The target was the 8-oxo-dGTP pyrophosphatase MutT, a NUDIX-family enzyme from Actinomycetes.

Target sequence: MGSCAHGAAGPAGERLLGRQEFLATLPRRRLAAGALVRDEQGRFCLVEPTYKPRWILPGGTVETGESPREACAREIVEELGVALPVGRLLVLDPVAPDPPVDPHGALILAYDGGVWDGATIARFRLPGDELRSFRFVDVDEATGLLDAVNHRRVVAALDALRTGTVAELG

Starting minibinder: MTANEYNPNRRYTPGYIREILAQAEAAYRAVRRSPKSGDPILRRHARRLYEAILRVKAGENVQASMIRLAAALRKVRKRLYGGWN

In silico complex, binder last:
Amino acid sequence: MGSCAHGAAGPAGERLLGRQEFLATLPRRRLAAGALVRDEQGRFCLVEPTYKPRWILPGGTVETGESPREACAREIVEELGVALPVGRLLVLDPVAPDPPVDPHGALILAYDGGVWDGATIARFRLPGDELRSFRFVDVDEATGLLDAVNHRRVVAALDALRTGTVAELG
Amino acid sequence: MTANEYNPNRRYTPGYIREILAQAEAAYRAVRRSPKSGDPILRRHARRLYEAILRVKAGENVQASMIRLAAALRKVRKRLYGGWN
């Protein structure tokens, strides 16, 4: 049984321990947030990790206590070395569980990372033990760099920008 | 501008710290069991994670120690599991 300290009354004098126990039984999945950071030619930034073969958008996992927007902003600083404003949400992408490797799956969010000039991009600084390089690419160039799931996500993000919408995948 | 207007430790309740420490310790154990345990980059991140765990347990400068712990944990997870994708 949980702690009696949580026995504050509910509507009819019930203890609140049932709610805490119930919430602990619910399924969980990780959240992650990435950014579609673009140059003035409309190309978007991909980063090349040292720890896996495919390129990805700048981004990462949402930590306990962060919103997805906060995580996106933090990852831009960590991965590109600059603070860029995080714009509107472009994509929600549920990723199904794939046990044993990914037993819980994910919900992946992508945000508008803005359009930046060469002077700003020249200030990018990558953490070299995690990222080898970055590149601004169009959709065709991205085909050789992204896996199919990330490529679909980026295409959806570009469509969401064009149409002023949010793309719900899945 | 006073400390009373800004409390940087508001997020770091004992329960939250305990939860993040549990995650960090589990990640450290996962490194030791991993076929990647010989990877020098992973070993360096794991060493830093272990040091960050100890600093949080020591209780000094809660905000700074928790920020370092979270960063070390992210680096270990990225190297072990391939990041967020």

All structures and outcomes described here were computed, and none was tested in the laboratory.

The first variant made the swap S65→N in the binder's third helix, where the serine had no lasting contact with the target. Computed binding went up, and this became the running best. N65 made no lasting contact either, so the cause was unclear. Elsewhere, binder Y16, E19 and I41 came to rest against target G65, T64 and D129 respectively, while binder R11 lost its salt bridge to target E70.

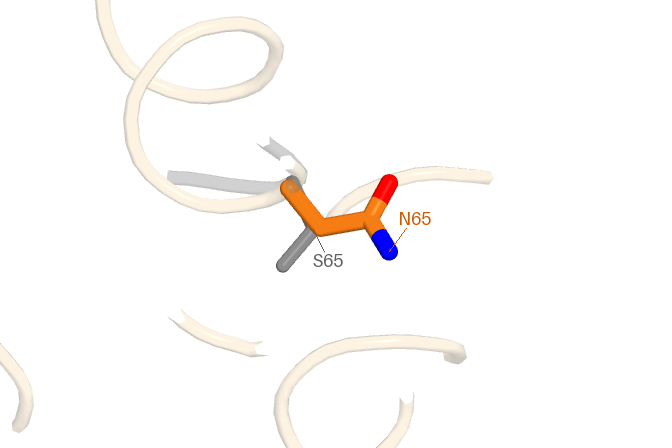
S65→N, with the old side chain gray and the new one orange; target residues are blue in the close-ups, though none is near enough to appear here. The close-ups each come from a single predicted structure, whose polar contacts are dashed; only those that persist from model to model count as bonds in the text.

R10→Q + W84→T changed two binder loop residues. R10 had hydrogen-bonded to the backbone of target T64, while W84 lay against target A32, G34, L57, G59, G60 and I108 and hydrogen-bonded to the G59 backbone. The predicted loss was large, and the binder could not be placed reliably. Threonine was probably too small for that largely nonpolar pocket, though either swap could have contributed.

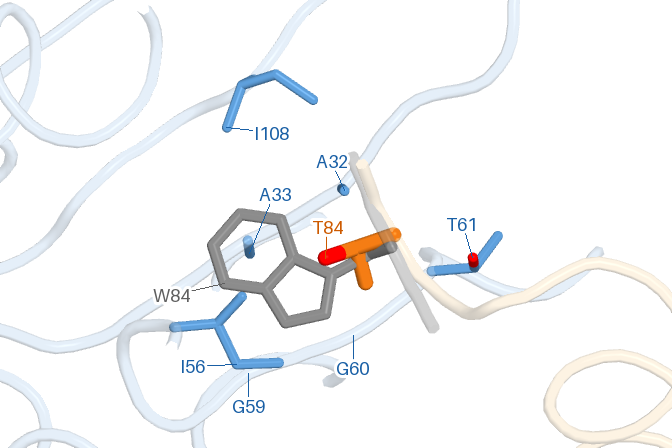
W84→T among target A32, I56, G59, G60 and I108.

I17→R replaced a residue in the binder's first helix that did not steadily touch the target. The modelled interaction got weaker. The arginine found no partner, and a new contact between binder W84 and target I56 did not explain the decline.

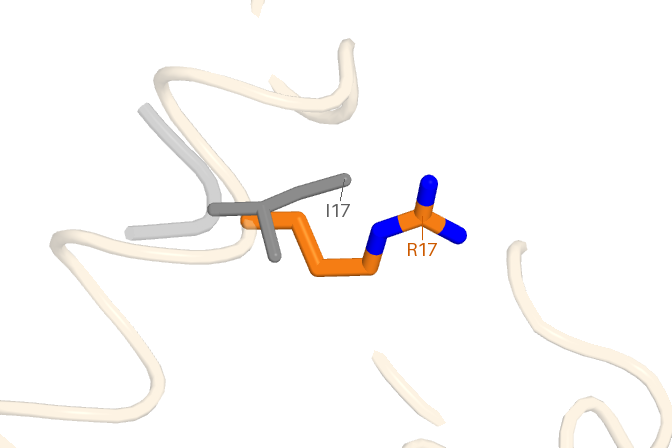
I17→R, with no target residue close enough to show.

In the binder's third helix, K78→F replaced a lysine that leaned on target Y51 and formed salt bridges with target E75, E79 and E130. Computed binding went down sharply, leaving no dependable model of the complex. A phenyl ring cannot pair with carboxylates, so the loss of positive charge in this acidic cluster was a likely cause.

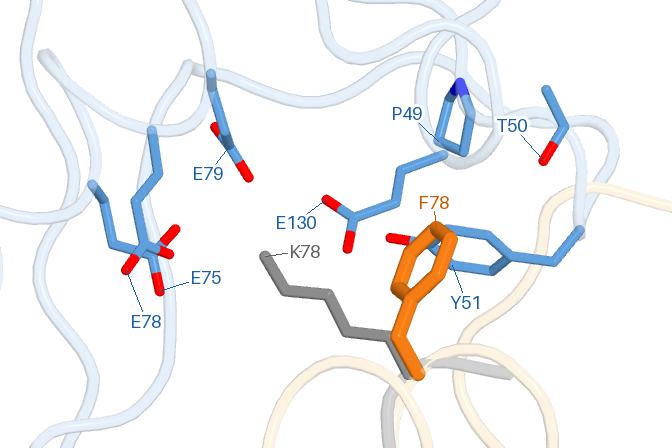
K78→F, overlaid on the earlier design's pose, with target Y51, E75, E79 and E130.

R10→E reversed the charge of the binder loop residue that bonded to the backbone of target T64. The swap was predicted to be harmful, and the binder's position became uncertain. Glutamate cannot donate a side-chain hydrogen bond as arginine does, and it may also have been repelled by nearby target E63 and E66.

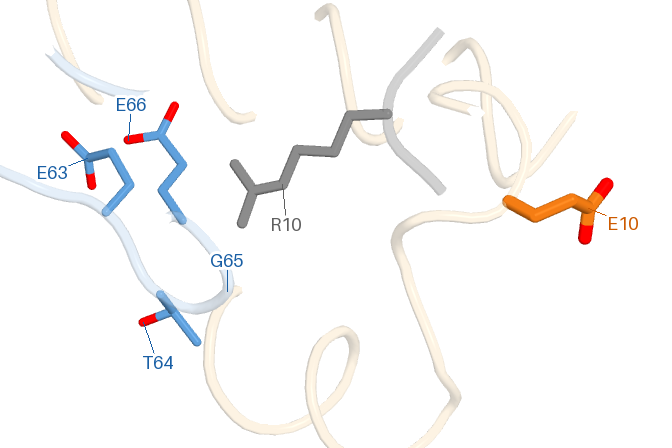
R10→E, overlaid on the earlier design's pose, beside target E63, T64, G65 and E66.

The next variant combined N4→V + R10→T + I20→Q + W84→Q. Binder N4 had touched target R69, binder R10 and I20 had met target T64, and W84 had filled the pocket around target G59. The modelled interaction got much weaker, with no trustworthy placement. Losing the tryptophan ring plausibly mattered, but its effect could not be separated from the others.

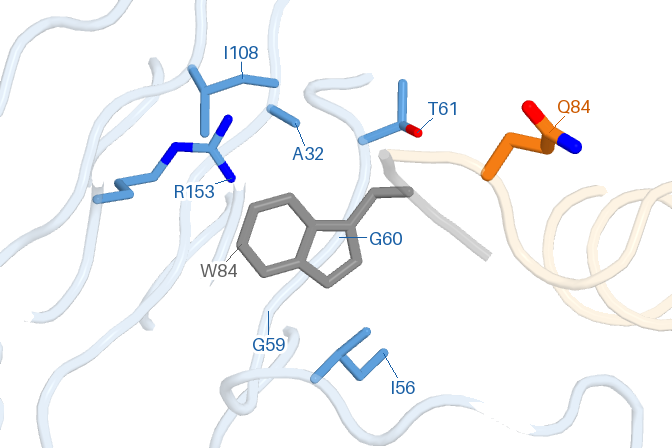
W84→Q, overlaid on the earlier design's pose, near target A32, I56, G59 and I108.

R74→W altered the binder's third helix, where the arginine formed a salt bridge with target E78 and lay against target E63 and the target's own R74, despite their shared charge. A large predicted loss followed, and no convincing complex emerged. The rigid, neutral ring probably suited these mostly acidic surroundings less than a flexible cation did.

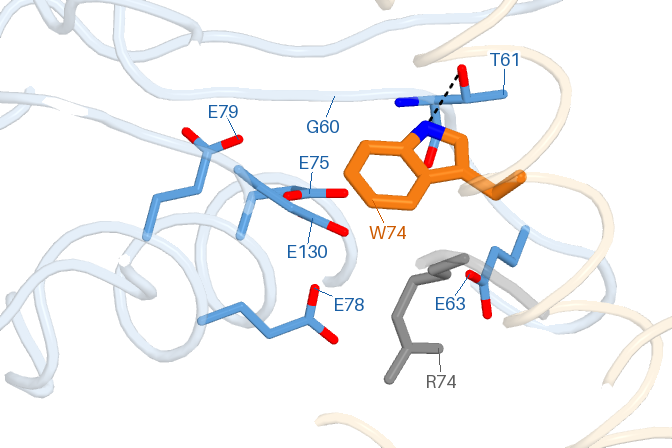
R74→W near target E63, E75, E78 and E79.

E5→R + Q23→F + R44→E + R79→M reached across the binder. E5 had no regular partner, Q23 and R79 hydrogen-bonded to target T64 and T50 respectively, and R44 formed a salt bridge with target D129. Together the swaps were predicted to be very harmful, and the binding arrangement was left unresolved. Removing polar partners and putting an acid near D129 could both have contributed.

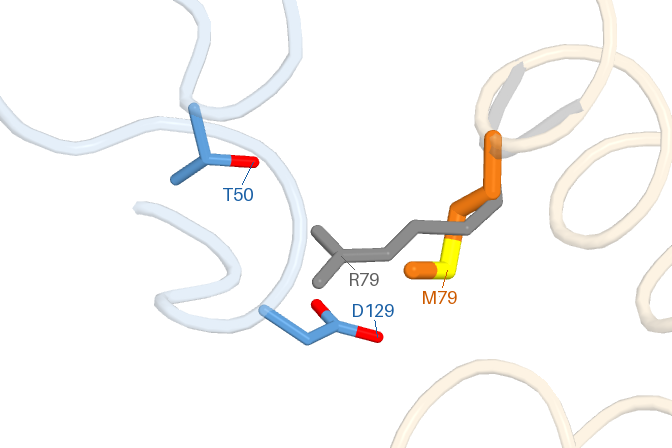
R79→M beside target T50 and D129.

Y16→E + Y50→H replaced two binder tyrosines. Y16, in the first helix, rested on target T64 and G65, while Y50, in the second, had no stable contact. The pair brought a predicted gain and joined the running best. E16 still touched target G65, H50 remained unengaged, and binder N4 gained a hydrogen bond to target R69. These small shifts did not reveal which swap helped.

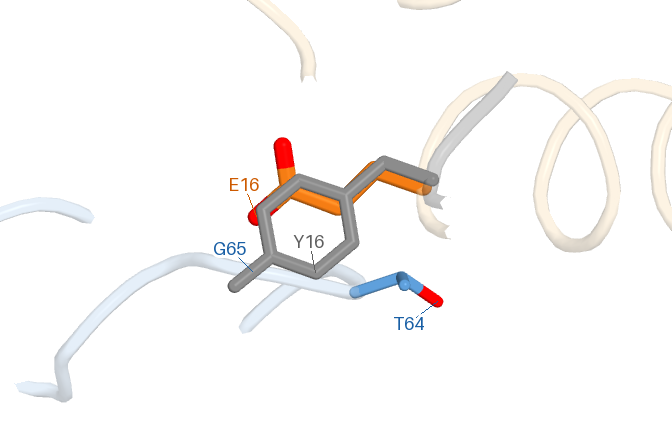
Y16→E next to target T64 and G65.

R74→Y put a tyrosine in place of the binder arginine that touched target E63 and R74 and paired with target E78. Computed binding fell steeply, and the model could not settle on a placement. As with tryptophan, the missing charge was a likely reason, and a hydroxyl group apparently could not make up for it.

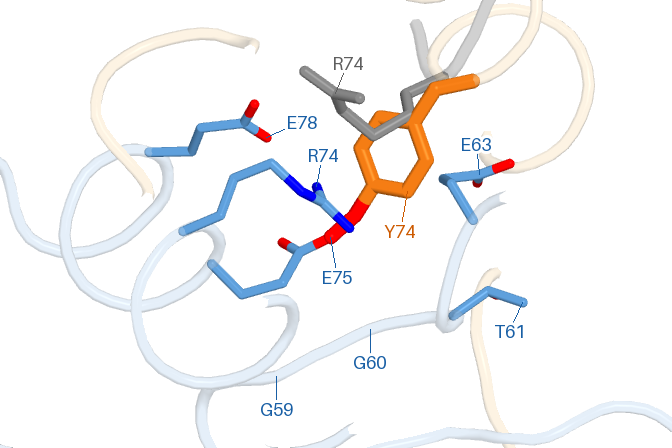
R74→Y among target E63, R74, E75 and E78.

I41→P changed a residue in the binder's second helix that sat against target D129. Computed binding was essentially unchanged, and the running best kept its isoleucine. Proline preserved the D129 contact, suggesting that it did not depend on isoleucine's shape. New hydrogen bonds from binder R79 to the target D129 backbone and from binder N85 to target N150 brought no net benefit.

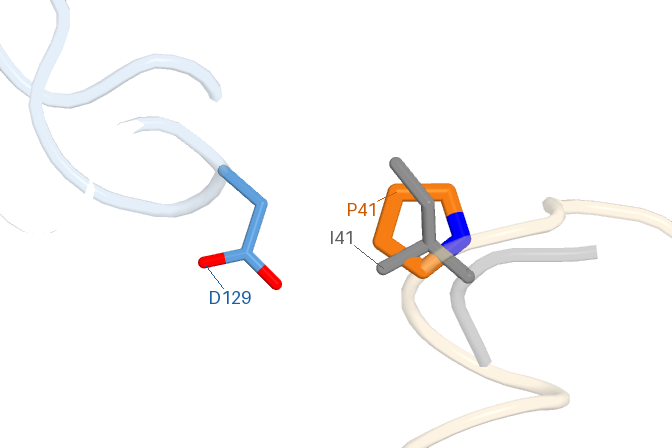
I41→P against target D129.

In N4→R + R32→K + N61→D + Y81→F, only the binder's N4 had been steadily engaged, hydrogen-bonding from its loop to target R69 and, backbone to backbone, to target V86. The modelled interaction got stronger, and all four swaps were carried forward. R4 formed a salt bridge with target E70 and a hydrogen bond to the target G65 backbone, while the other new residues found no partners. Binder W84 also picked up target A33, and binder R10 lost a salt bridge to target E66. Arginine's reach and charge offered the likeliest explanation, but that swap was never tested alone.

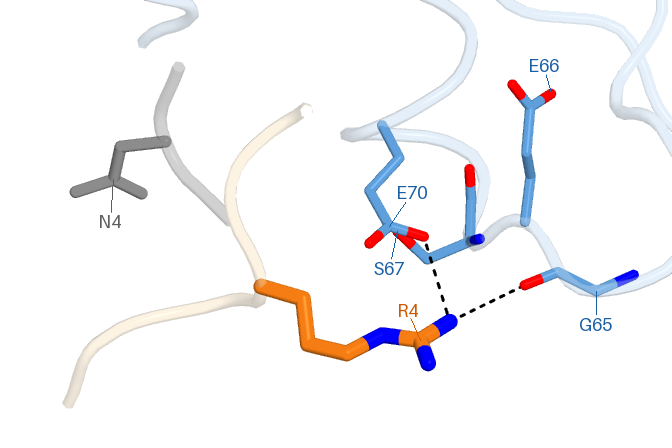
N4→R, with the old binder overlaid on the new pose, beside target G65, E66, S67 and E70.

R44→K + R74→Q + K75→R + W84→R changed the binder's salt-bridge partners for target D129, E78 and E130 respectively, along with the pocket tryptophan. The result was a large predicted loss, without a reliable bound structure. Positions 44 and 75 kept their charge, so suspicion fell mainly on neutralizing position 74 and putting a charge in the nonpolar pocket, though neither was isolated.

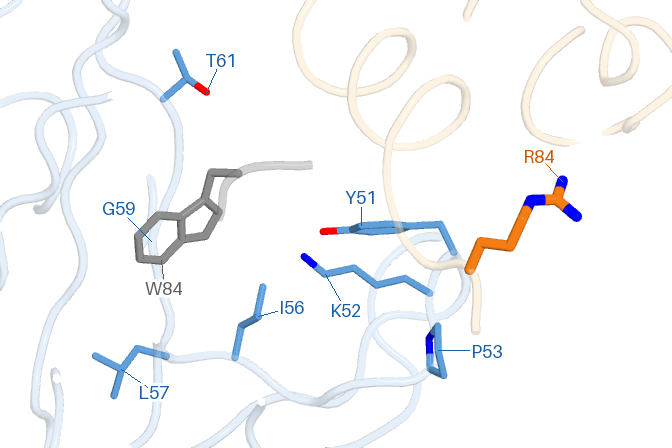
W84→R, overlaid on the earlier design's pose, near target Y51, K52, I56, L57 and G59.

Another variant carried E19→A + R74→Q + W84→Q + N85→P. Binder E19 had rested on target T64, binder R74 had paired with target E78, W84 had occupied the pocket, and the terminal N85 had only grazed the target. Computed binding dropped a long way. Q74 still touched target E63 and hydrogen-bonded to target R74, but the salt bridge was gone. A19 merely brushed T64, and Q84 and P85 held no steady contacts. The vacated pocket and lost charge pair probably outweighed the new hydrogen bond.

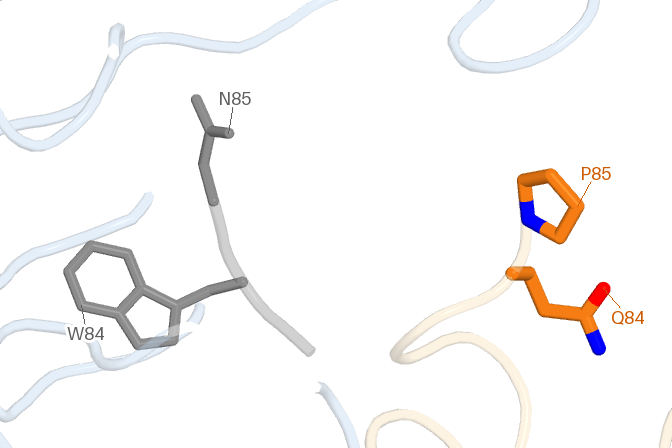
W84→Q + N85→P, with the old binder overlaid on the new pose and no target residue near enough to draw.

K78→E reversed the charge of the binder lysine that lay on target Y51 and bridged to target E75, E79 and E130. The modelled interaction weakened. The glutamate kept the Y51 contact but faced the like charges of target E75 and E79, and binder R4 lost its bond to target G65. Lost salt bridges again seemed responsible, although the contacts did not explain why glutamate cost less than phenylalanine had.

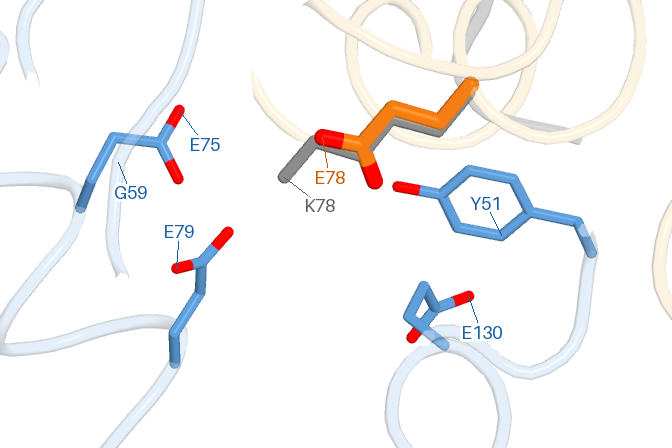
K78→E with target Y51, E75, E79 and E130.

R74→D placed a short acid where the binder arginine had met target E63, R74 and E78. It was predicted to be very harmful. The aspartate sat near target E63, E75, E78 and E130, and the bond from binder R4 to target G65 again disappeared. Repulsion had probably replaced attraction, consistent with a need for positive charge here.

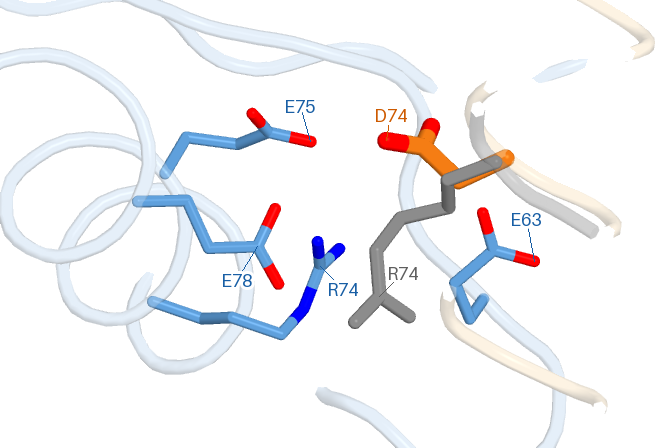
R74→D among target E63, R74, E75 and E78.

The best design overall carried N4→R + Y16→E + R32→K + Y50→H + N61→D + S65→N + Y81→F. It showed a large predicted gain over the start, and its interface was modelled with confidence.

Final sequence: MTAREYNPNRRYTPGEIREILAQAEAAYRAVKRSPKSGDPILRRHARRLHEAILRVKAGEDVQANMIRLAAALRKVRKRLFGGWN

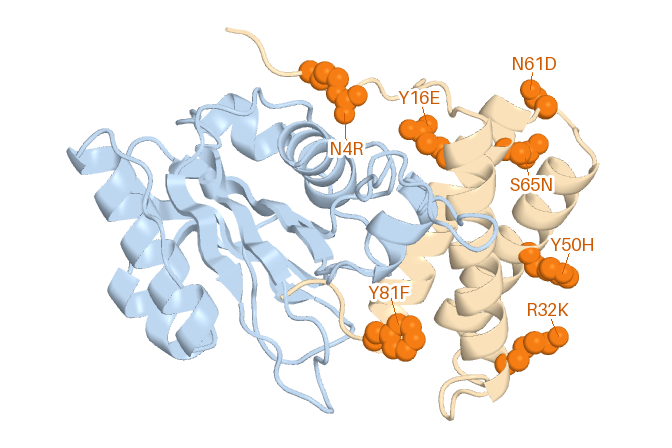
The final complex, with the target pale blue, the binder pale orange and side chains that differ from the start as orange spheres.

The predictions favored a binder that met this acidic site with long, positively charged side chains. The clearest cases were binder R74, paired with target E78, and binder K78, amid target E75, E79 and E130; aromatic and acidic replacements lowered computed binding at both. Binder R10, at the target T64 backbone, was likewise preferred to an acid. A large aromatic residue able to donate a hydrogen bond appeared to suit binder position 84, in the pocket around target G59, although W84 was only ever changed alongside other residues.

Less direct evidence supported binder R4 at target E70, R44 at target D129 and K75 at target E130, along with the hydrogen bonds from Q23 and R79 to target T64 and T50. Binder position 41 accepted either isoleucine or proline. The predictions argued against acids at binder positions 10, 74 and 78, neutral rings at 74 and 78, smaller polar or charged residues at 84, and arginine at 17, even though that position made no steady contact with the target.